Q: The target is a DUF86 domain-containing protein from an uncultured Selenomonas species: MIISERDAHILQKMTQHCDEIYETLQYFGATKEEFLGNSICHGAACMEFQLVGEGIKLLSRNILGNGPEVPWNRIQEMGDFIGTQYYNADFEKIWDRIHEDIPVLREYCANLLKENNYEIIRVSPIPRK

The starting binder is a nanobody, numbered sequentially along its chain: QVKLEESGGGLVQAGGSLRLSCAASERISSASPMAWFRQAPGAEREFVAVIYLGVPFTYYADSVKGRFTISRDNAKVTVYLQMNNLKREDTAVYFCAVLRAGKNFDKEEYYAYWGQGTQVTVSS

The predicted pose of the binder on its target:
Amino acid sequence: MIISERDAHILQKMTQHCDEIYETLQYFGATKEEFLGNSICHGAACMEFQLVGEGIKLLSRNILGNGPEVPWNRIQEMGDFIGTQYYNADFEKIWDRIHEDIPVLREYCANLLKENNYEIIRVSPIPRK
Amino acid sequence: QVKLEESGGGLVQAGGSLRLSCAASERISSASPMAWFRQAPGAEREFVAVIYLGVPFTYYADSVKGRFTISRDNAKVTVYLQMNNLKREDTAVYFCAVLRAGKNFDKEEYYAYWGQGTQVTVSS
Repeated sequence: MIISERDAHILQKMTQHCDEIYETLQYFGATKEEFLGNSICHGAACMEFQLVGEGIKLLSRNILGNGPEVPWNRIQEMGDFIGTQYYNADFEKIWDRIHEDIPVLREYCANLLKENNYEIIRVSPIPRK
Repeated sequence: QVKLEESGGGLVQAGGSLRLSCAASERISSASPMAWFRQAPGAEREFVAVIYLGVPFTYYADSVKGRFTISRDNAKVTVYLQMNNLKREDTAVYFCAVLRAGKNFDKEEYYAYWGQGTQVTVSS
């Protein structure tokens, strides 16, 4: 499908935020135990997740409808939960959303950008201290 | 439908290296991670490593972290496992597998396609 320049920018930001989730996990050693037990790790990853969810709210509706395989509502609802009730967060569930849902959304966004000749903005690995 | 074929196994001395390859019969979605599992004689099959293509994520079991490297050929549907500093406890049949899109990588039951396996034997 053809997309507007506004939607392309939103998609680029969303893919950046998706990639930042995993760069955060990689920086801390990528283990579930580290994610669950390290508030710096899950805090940083959750902020990026929330920003992905904000991007969903901004996209034109036809983009969501063109990707019915993407769990749009589940991602957005988790992002909203992070933004409003973080101190009650279930990090086991967030870990599952990261590994189950984000890769599906990220692939859709990247393919749509490529189809419309927009660049995928890559994030640099976070240097280890 | 999708067929996976492992290769590169063999006999190697402790401290040595091997590189396993897994070739798929057709292109696999970048939303579907690929993984290596292993099964020692009389043991349960255990997770070794996973690689995502669409996002910058790899993950390793603690027993192999720092010694094994999973990689993927973006131009071909091939996944590699570079195994360095091999130990006797690494002796197993190694299987490659494809995760169903939208599933977590941590459960064997979420993998849709499996290879036949390749034997790795580490001698002391």

A: All structures and binding effects discussed here are computed, and none is measured.

Q: Which direction does predicted binding move with the binder substitution Pro56 to Tyr?

A: Sharply downward. Pro56, in CDR2, rests against the target's Asp19, Tyr22 and Glu23, and the mutant has no reliable placement on the target. A compact residue that restrains the loop probably suits this helical surface better than a large aromatic one.

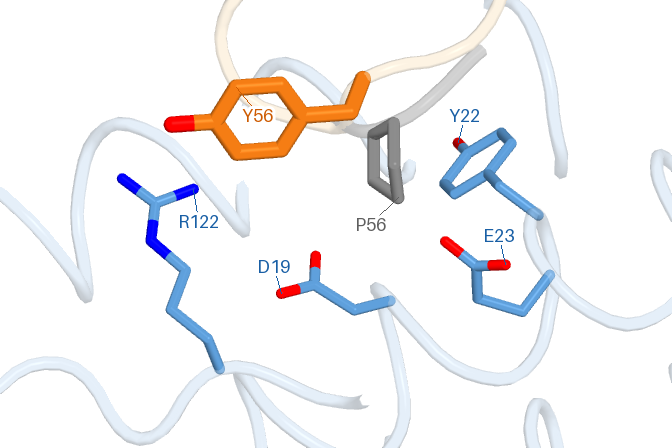
Pro56 to Tyr is overlaid on the earlier pose near target Asp19, Tyr22 and Glu23, with the old side chain gray, the new one orange and target residues blue. The close-ups each come from a single predicted structure, whose polar contacts are dashed; a bond that most other predictions lack is treated as absent in the text.

Q: Ser30 to Tyr, Gly54 to Leu and Phe105 to Trp would together impair recognition of the target. True?

A: True, predicted recognition is severely impaired. Ser30 in CDR1 hydrogen-bonds to target Glu107, Gly54 in CDR2 grazes target Asp19 and Arg106, and Phe105 in CDR3 lies against target Trp95 and His99. The mutant finds no convincing pose. Each substitution adds bulk, so crowding is plausible, but none can be singled out.

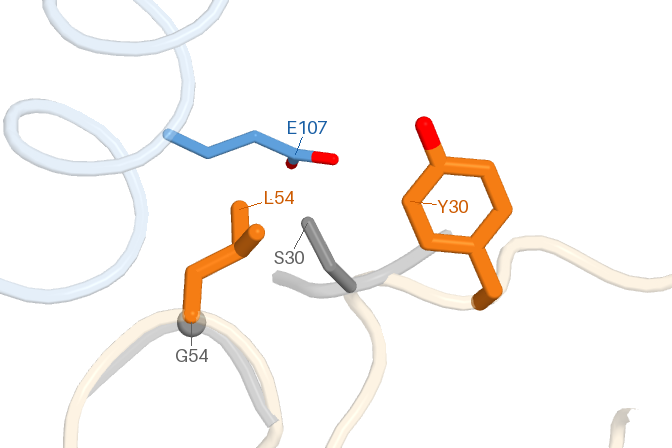
Ser30 to Tyr and Gly54 to Leu are overlaid on the earlier pose, with target Glu107 drawn.

Q: Assess whether Asp106 to Pro damages binding to the target.

A: It does; predicted binding suffers badly. This CDR3 aspartate has no lasting contact with the target, so lost contacts don't explain why the mutant's placement becomes uncertain. Proline restricts the backbone and may distort the neighboring Asn104 and Phe105, which do touch the target.

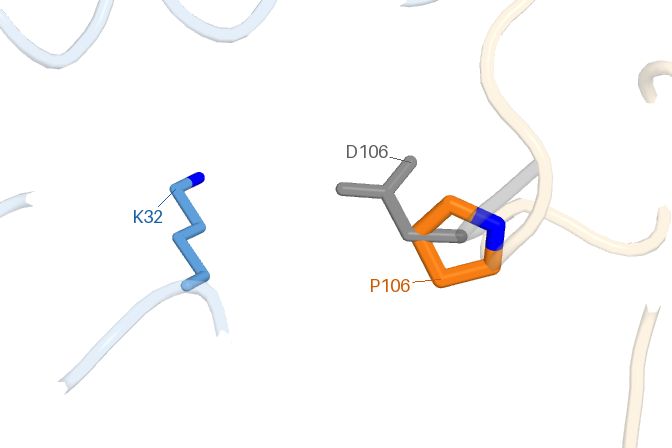
Asp106 to Pro is overlaid on the earlier pose, with target Lys32 drawn.

Q: Which way does modelled binding go with Tyr52 to Trp?

A: Steeply downward. Tyr52 in CDR2 hydrogen-bonds to the backbone of target His99 and leans on target Pro103. Tryptophan stays aromatic, yet yields no dependable pose. The site seems to need tyrosine's particular size and shape, and perhaps its hydroxyl.

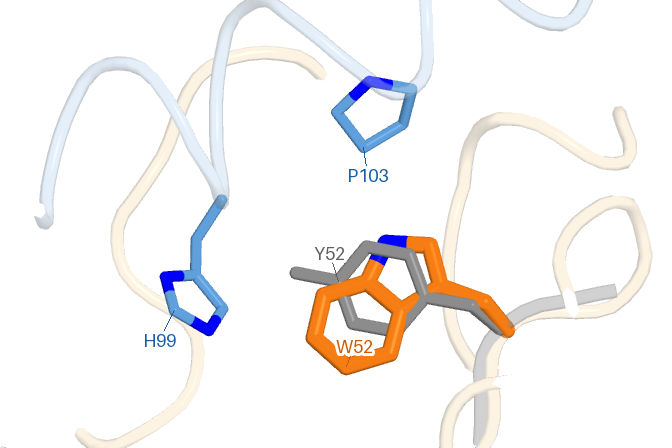
Tyr52 to Trp is shown with target His99 and Pro103.

Q: Ser30 to Asn would impair recognition of the target. True?

A: Not true; predicted recognition improves, and this mutant becomes the working design. Serine's hydrogen bonds to target Glu107 give way to asparagine simply resting against it. Meanwhile, in CDR2, Thr58 gains a side-chain hydrogen bond to target Gln26, and Tyr59 gains one to the backbone of target Lys32. The benefit may come from a small resettling of the whole interface.

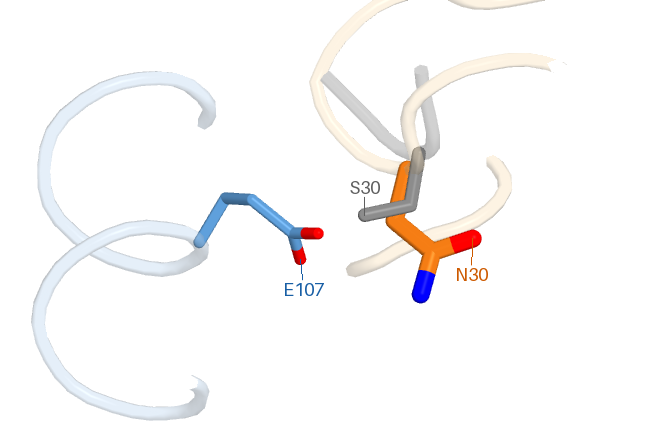
Ser30 to Asn is shown with target Glu107.

Q: Assess whether Val55 to Met with Lys103 to Thr damages binding.

A: It does; predicted binding falls far below the working design's. Val55 in CDR2 nestles against target Tyr22 and Arg106, while Lys103 in CDR3 only brushes target His99 and Glu100. No credible pose remains. Long, flexible methionine may fit worse than valine, though losing a positive charge near the target's glutamate could also matter.

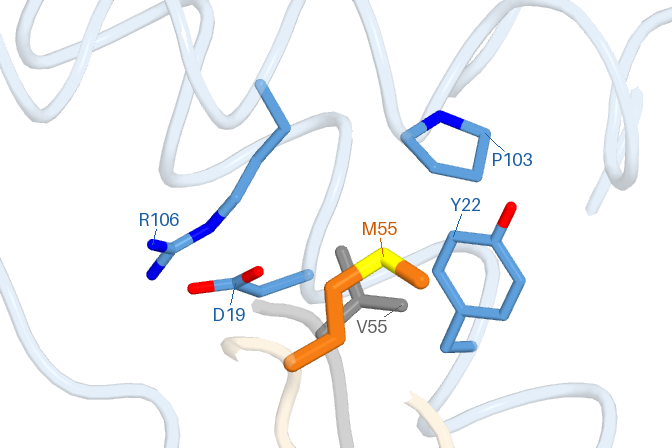
Val55 to Met is shown with target Asp19, Tyr22, Pro103 and Arg106.

Q: Where does predicted binding move with Met34 to Val and Phe57 to Tyr?

A: Upward, and both enter the working design. The ring at CDR2 position 57 still sits against target Tyr22, Leu25, Gln26 and His99. It gives up target Ala30 but adds a hydrogen bond to His99, while the binder's Tyr52 loses its hydrogen bonds to that histidine. Position 34 in CDR1 has no steady target contact either way, so any effect there is presumably indirect. Neither substitution can claim the gain alone.

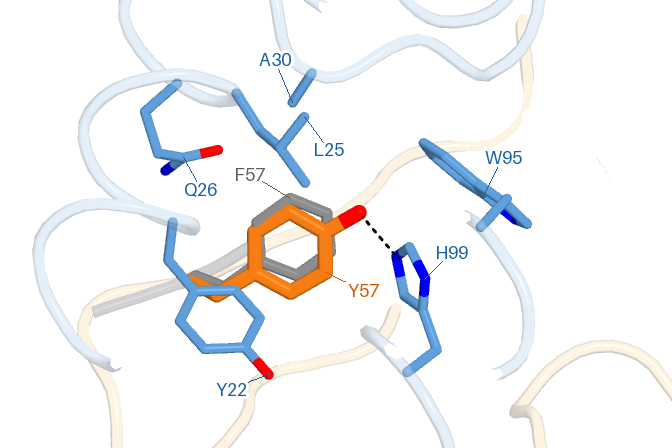
Phe57 to Tyr is shown with target Tyr22, Leu25, Gln26, Ala30 and His99.

Q: Ser29 to Gln, Asn30 to Ser and Val55 to Ala would impair recognition. True?

A: True, and the predicted loss is large, with no trustworthy pose. Ser29 in CDR1 has no steady contact in the working design, and the change at 30 reverses an earlier gain. Alanine at 55 offers less hydrophobic surface to target Tyr22 and Arg106. Valine may be about the right size there, although neither of these replacements for it comes alone.

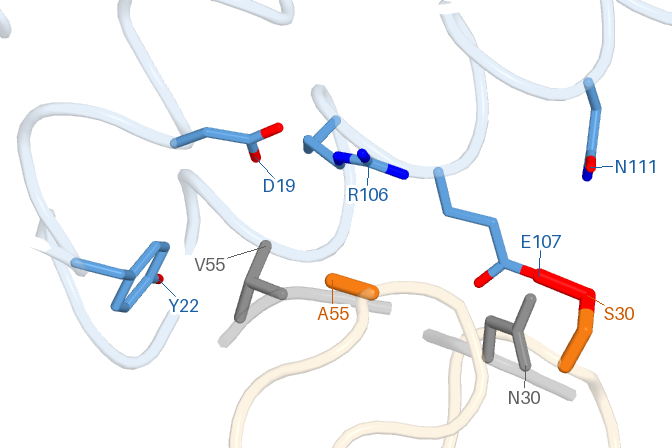
Val55 to Ala and Asn30 to Ser are shown with target Tyr22, Arg106 and Glu107.

Q: Assess whether Tyr52 to Asn damages binding.

A: It does; modelled binding suffers greatly, and the binder's placement is unresolved. In the working design Tyr52 lies against target Pro103 without hydrogen-bonding to His99, so the ring itself appears to matter. Asparagine is probably too short and polar to cover the proline, just as tryptophan may be too large.

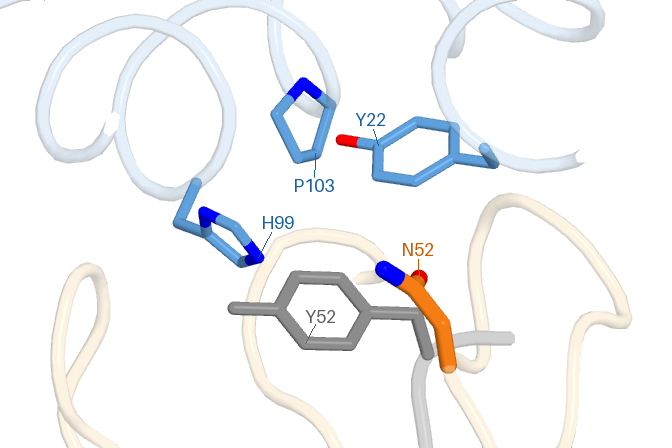
Tyr52 to Asn is shown with target Tyr22, His99 and Pro103.

Q: Which direction does predicted binding take with Tyr57 to Lys and Phe105 to Ile?

A: Far downward, with no convincing pose. Two aromatic rings go at once: Tyr57 from among target Tyr22, Leu25, Gln26 and His99, and Phe105 from beside that same histidine. A flexible, charged lysine and a branched isoleucine likely cannot reproduce those flat surfaces, though their separate costs are unknown.

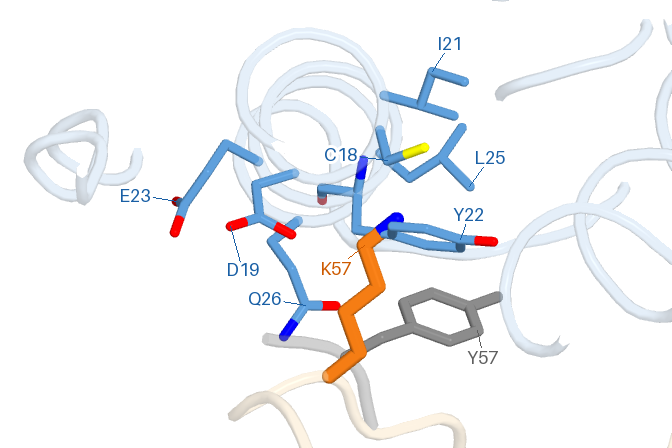
Tyr57 to Lys is overlaid on the earlier pose near target Tyr22, Leu25 and Gln26.

Q: Tyr57 to Phe with Ala101 to Val would impair recognition. True?

A: True, predicted recognition is much weaker, although a pose survives. Phe57 loses the hydrogen bond to target His99 and regains target Ala30. The binder's Thr58 now bonds to target Gln26 through its backbone instead of its side chain. In CDR3, position 101 only skims target Val104, before and after. These modest shifts don't readily explain so large a drop.

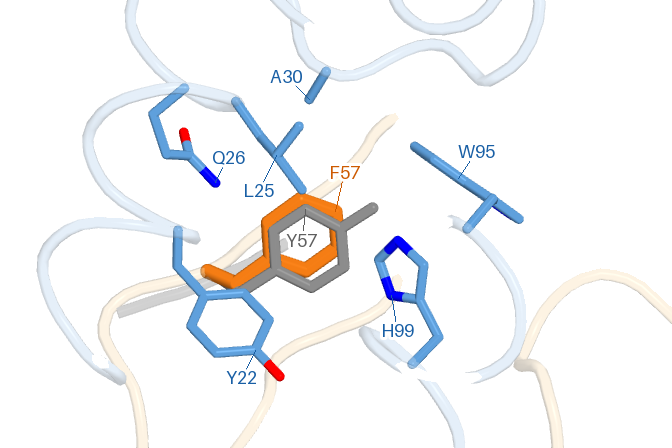
Tyr57 to Phe is shown with target Tyr22, Leu25, Gln26, Ala30 and His99.

Q: Assess whether Tyr52 to Gln with Thr58 to Leu damages binding.

A: It does; predicted binding suffers heavily, and no reliable pose emerges. Glutamine removes the ring that covers target Pro103, and leucine lacks the hydroxyl with which Thr58 bonds to target Gln26. Either could hurt, and the result agrees with the other replacements of Tyr52.

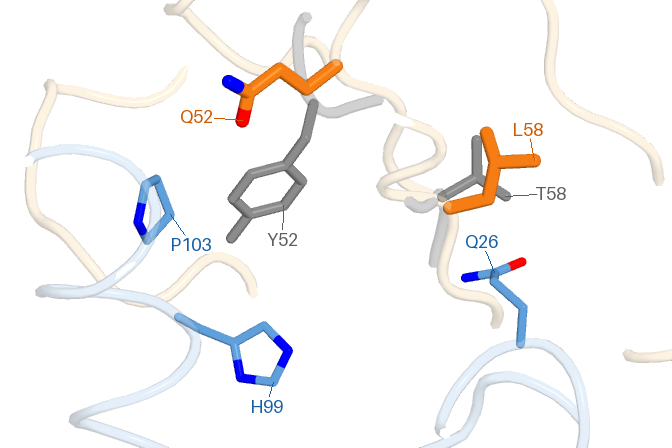
Tyr52 to Gln and Thr58 to Leu are shown with target Gln26, His99 and Pro103.

Q: How does predicted binding move with Asn30 to Tyr, Tyr59 to His and Lys103 to Glu?

A: Strongly downward, leaving the pose uncertain. Tyrosine adds bulk where Asn30 meets target Glu107, and histidine shrinks the ring that rests on the target's loop residues Ala30 and Thr31. Glutamate at 103 puts a negative charge near target Glu100. Crowding and repulsion are both plausible, but cannot be separated.

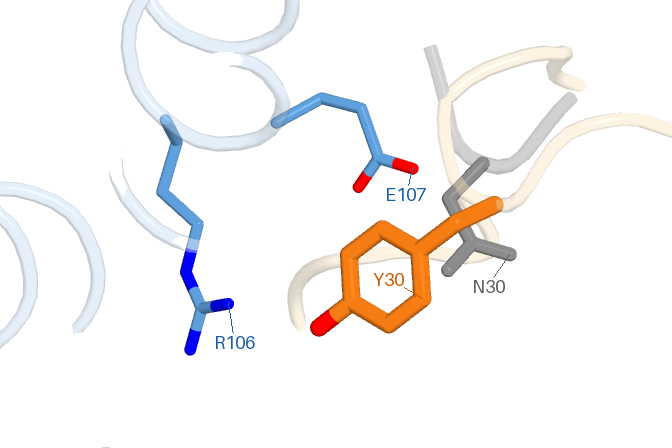
Asn30 to Tyr is overlaid on the earlier pose near target Arg106 and Glu107.

Q: Asn30 to Asp, Ala101 to Val and Gly102 to Ser would impair recognition. True?

A: True, the predicted impairment is severe, with no dependable placement. Aspartate keeps asparagine's shape but may be repelled by target Glu107. The other two enlarge small CDR3 residues at the rim, where Ala101 grazes target Val104 and Gly102 grazes target Glu100 and Val104. Both mutants carrying Val101 fare poorly, which makes it a suspect without isolating it.

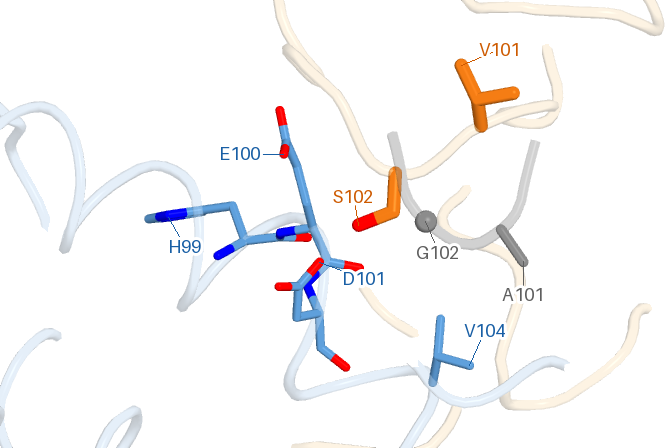
Gly102 to Ser and Ala101 to Val are overlaid on the earlier pose near target Glu100 and Val104.

Q: Assess whether Asn30 to Tyr with Tyr52 to Asn damages binding.

A: It does; computed binding is far poorer, and the pose is again unresolved. Asn52 alone already causes such a drop, probably by uncovering target Pro103. A tyrosine in place of Asn30, beside target Glu107, does not compensate.

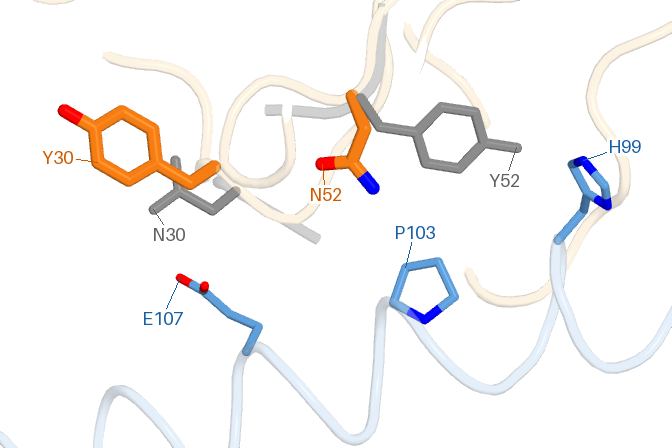
Asn30 to Tyr and Tyr52 to Asn are overlaid on the earlier pose near target His99, Pro103 and Glu107.

Q: Which direction does predicted binding move with Pro33 to Ser, Tyr57 to Phe and Tyr59 to Asn?

A: Upward, and all three join the working design. Asn59 replaces tyrosine's packing on target Ala30 and Thr31 with a hydrogen bond to the Ala30 backbone. Phe57 gives up target Gln26 and its hydrogen bond to His99, but lies against target Tyr22, Leu25, Ala30 and His99. The binder's Tyr52 takes over bonding to that histidine and also reaches target Tyr22.

Position 33 makes no steady contact, though removing proline may relax CDR1, whose Ala31 now touches target Val104. The credit belongs to the set. Since Tyr57 to Phe also appears in a much weaker mutant, the hydroxyl at 57 does not seem decisive by itself.

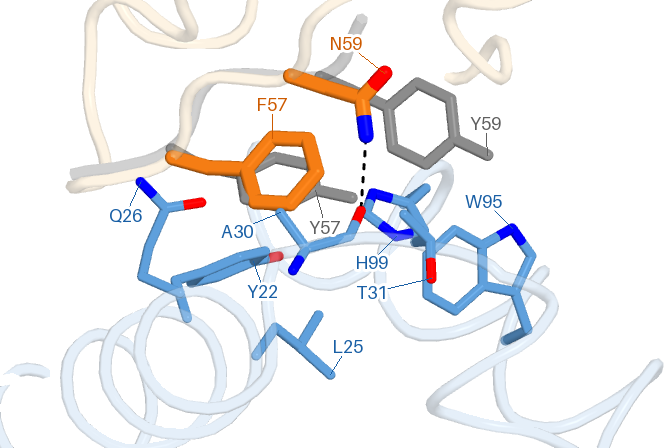
Tyr57 to Phe and Tyr59 to Asn are shown with target Tyr22, Leu25, Ala30, Thr31 and His99.

Q: Which design is best overall?

A: This last one, which has a confidently modelled interface and is predicted to bind far better than the start. Its net substitutions are Ser30 to Asn, Pro33 to Ser, Met34 to Val and Tyr59 to Asn.

Its sequence is: QVKLEESGGGLVQAGGSLRLSCAASERISNASSVAWFRQAPGAEREFVAVIYLGVPFTNYADSVKGRFTISRDNAKVTVYLQMNNLKREDTAVYFCAVLRAGKNFDKEEYYAYWGQGTQVTVSS

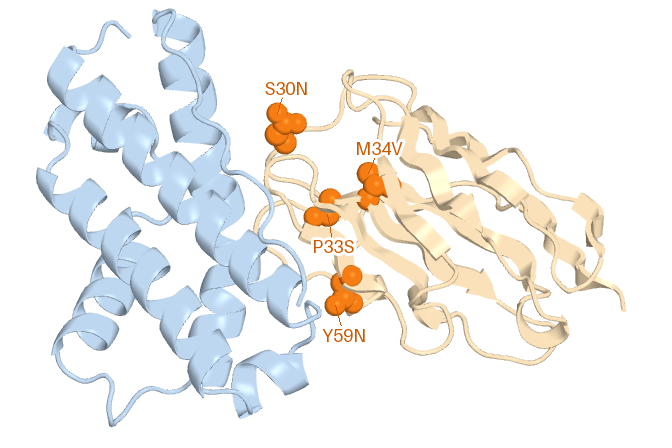
The whole final complex is shown with the target pale blue, the binder pale orange and side chains that differ from the start as orange spheres.

Q: What does this target want from a binder?

A: The predictions favor a CDR2 fitted closely to the helical surface around target Tyr22 and His99. That means tyrosine at 52 over target Pro103, compact Val55 and Pro56 against target Tyr22, and phenylalanine or tyrosine at 57. Polar Thr58 and Asn59 supply hydrogen bonds to target Gln26 and Ala30, and Gly54 bonds through its backbone to target Arg106.

On the flanks, they favor neutral Asn30 beside target Glu107, Asn104 hydrogen-bonded to target Asp96, and Phe105 against target Trp95 and His99.

They disfavor replacing the binder's Tyr52, putting tyrosine at 56 or introducing proline at 106. More tentatively, since the evidence comes from combined substitutions, they argue against resizing Val55, removing the rings at 57 and 105, adding bulk at 30, 54, 101 or 102, and placing acidic side chains near target Glu100 and Glu107.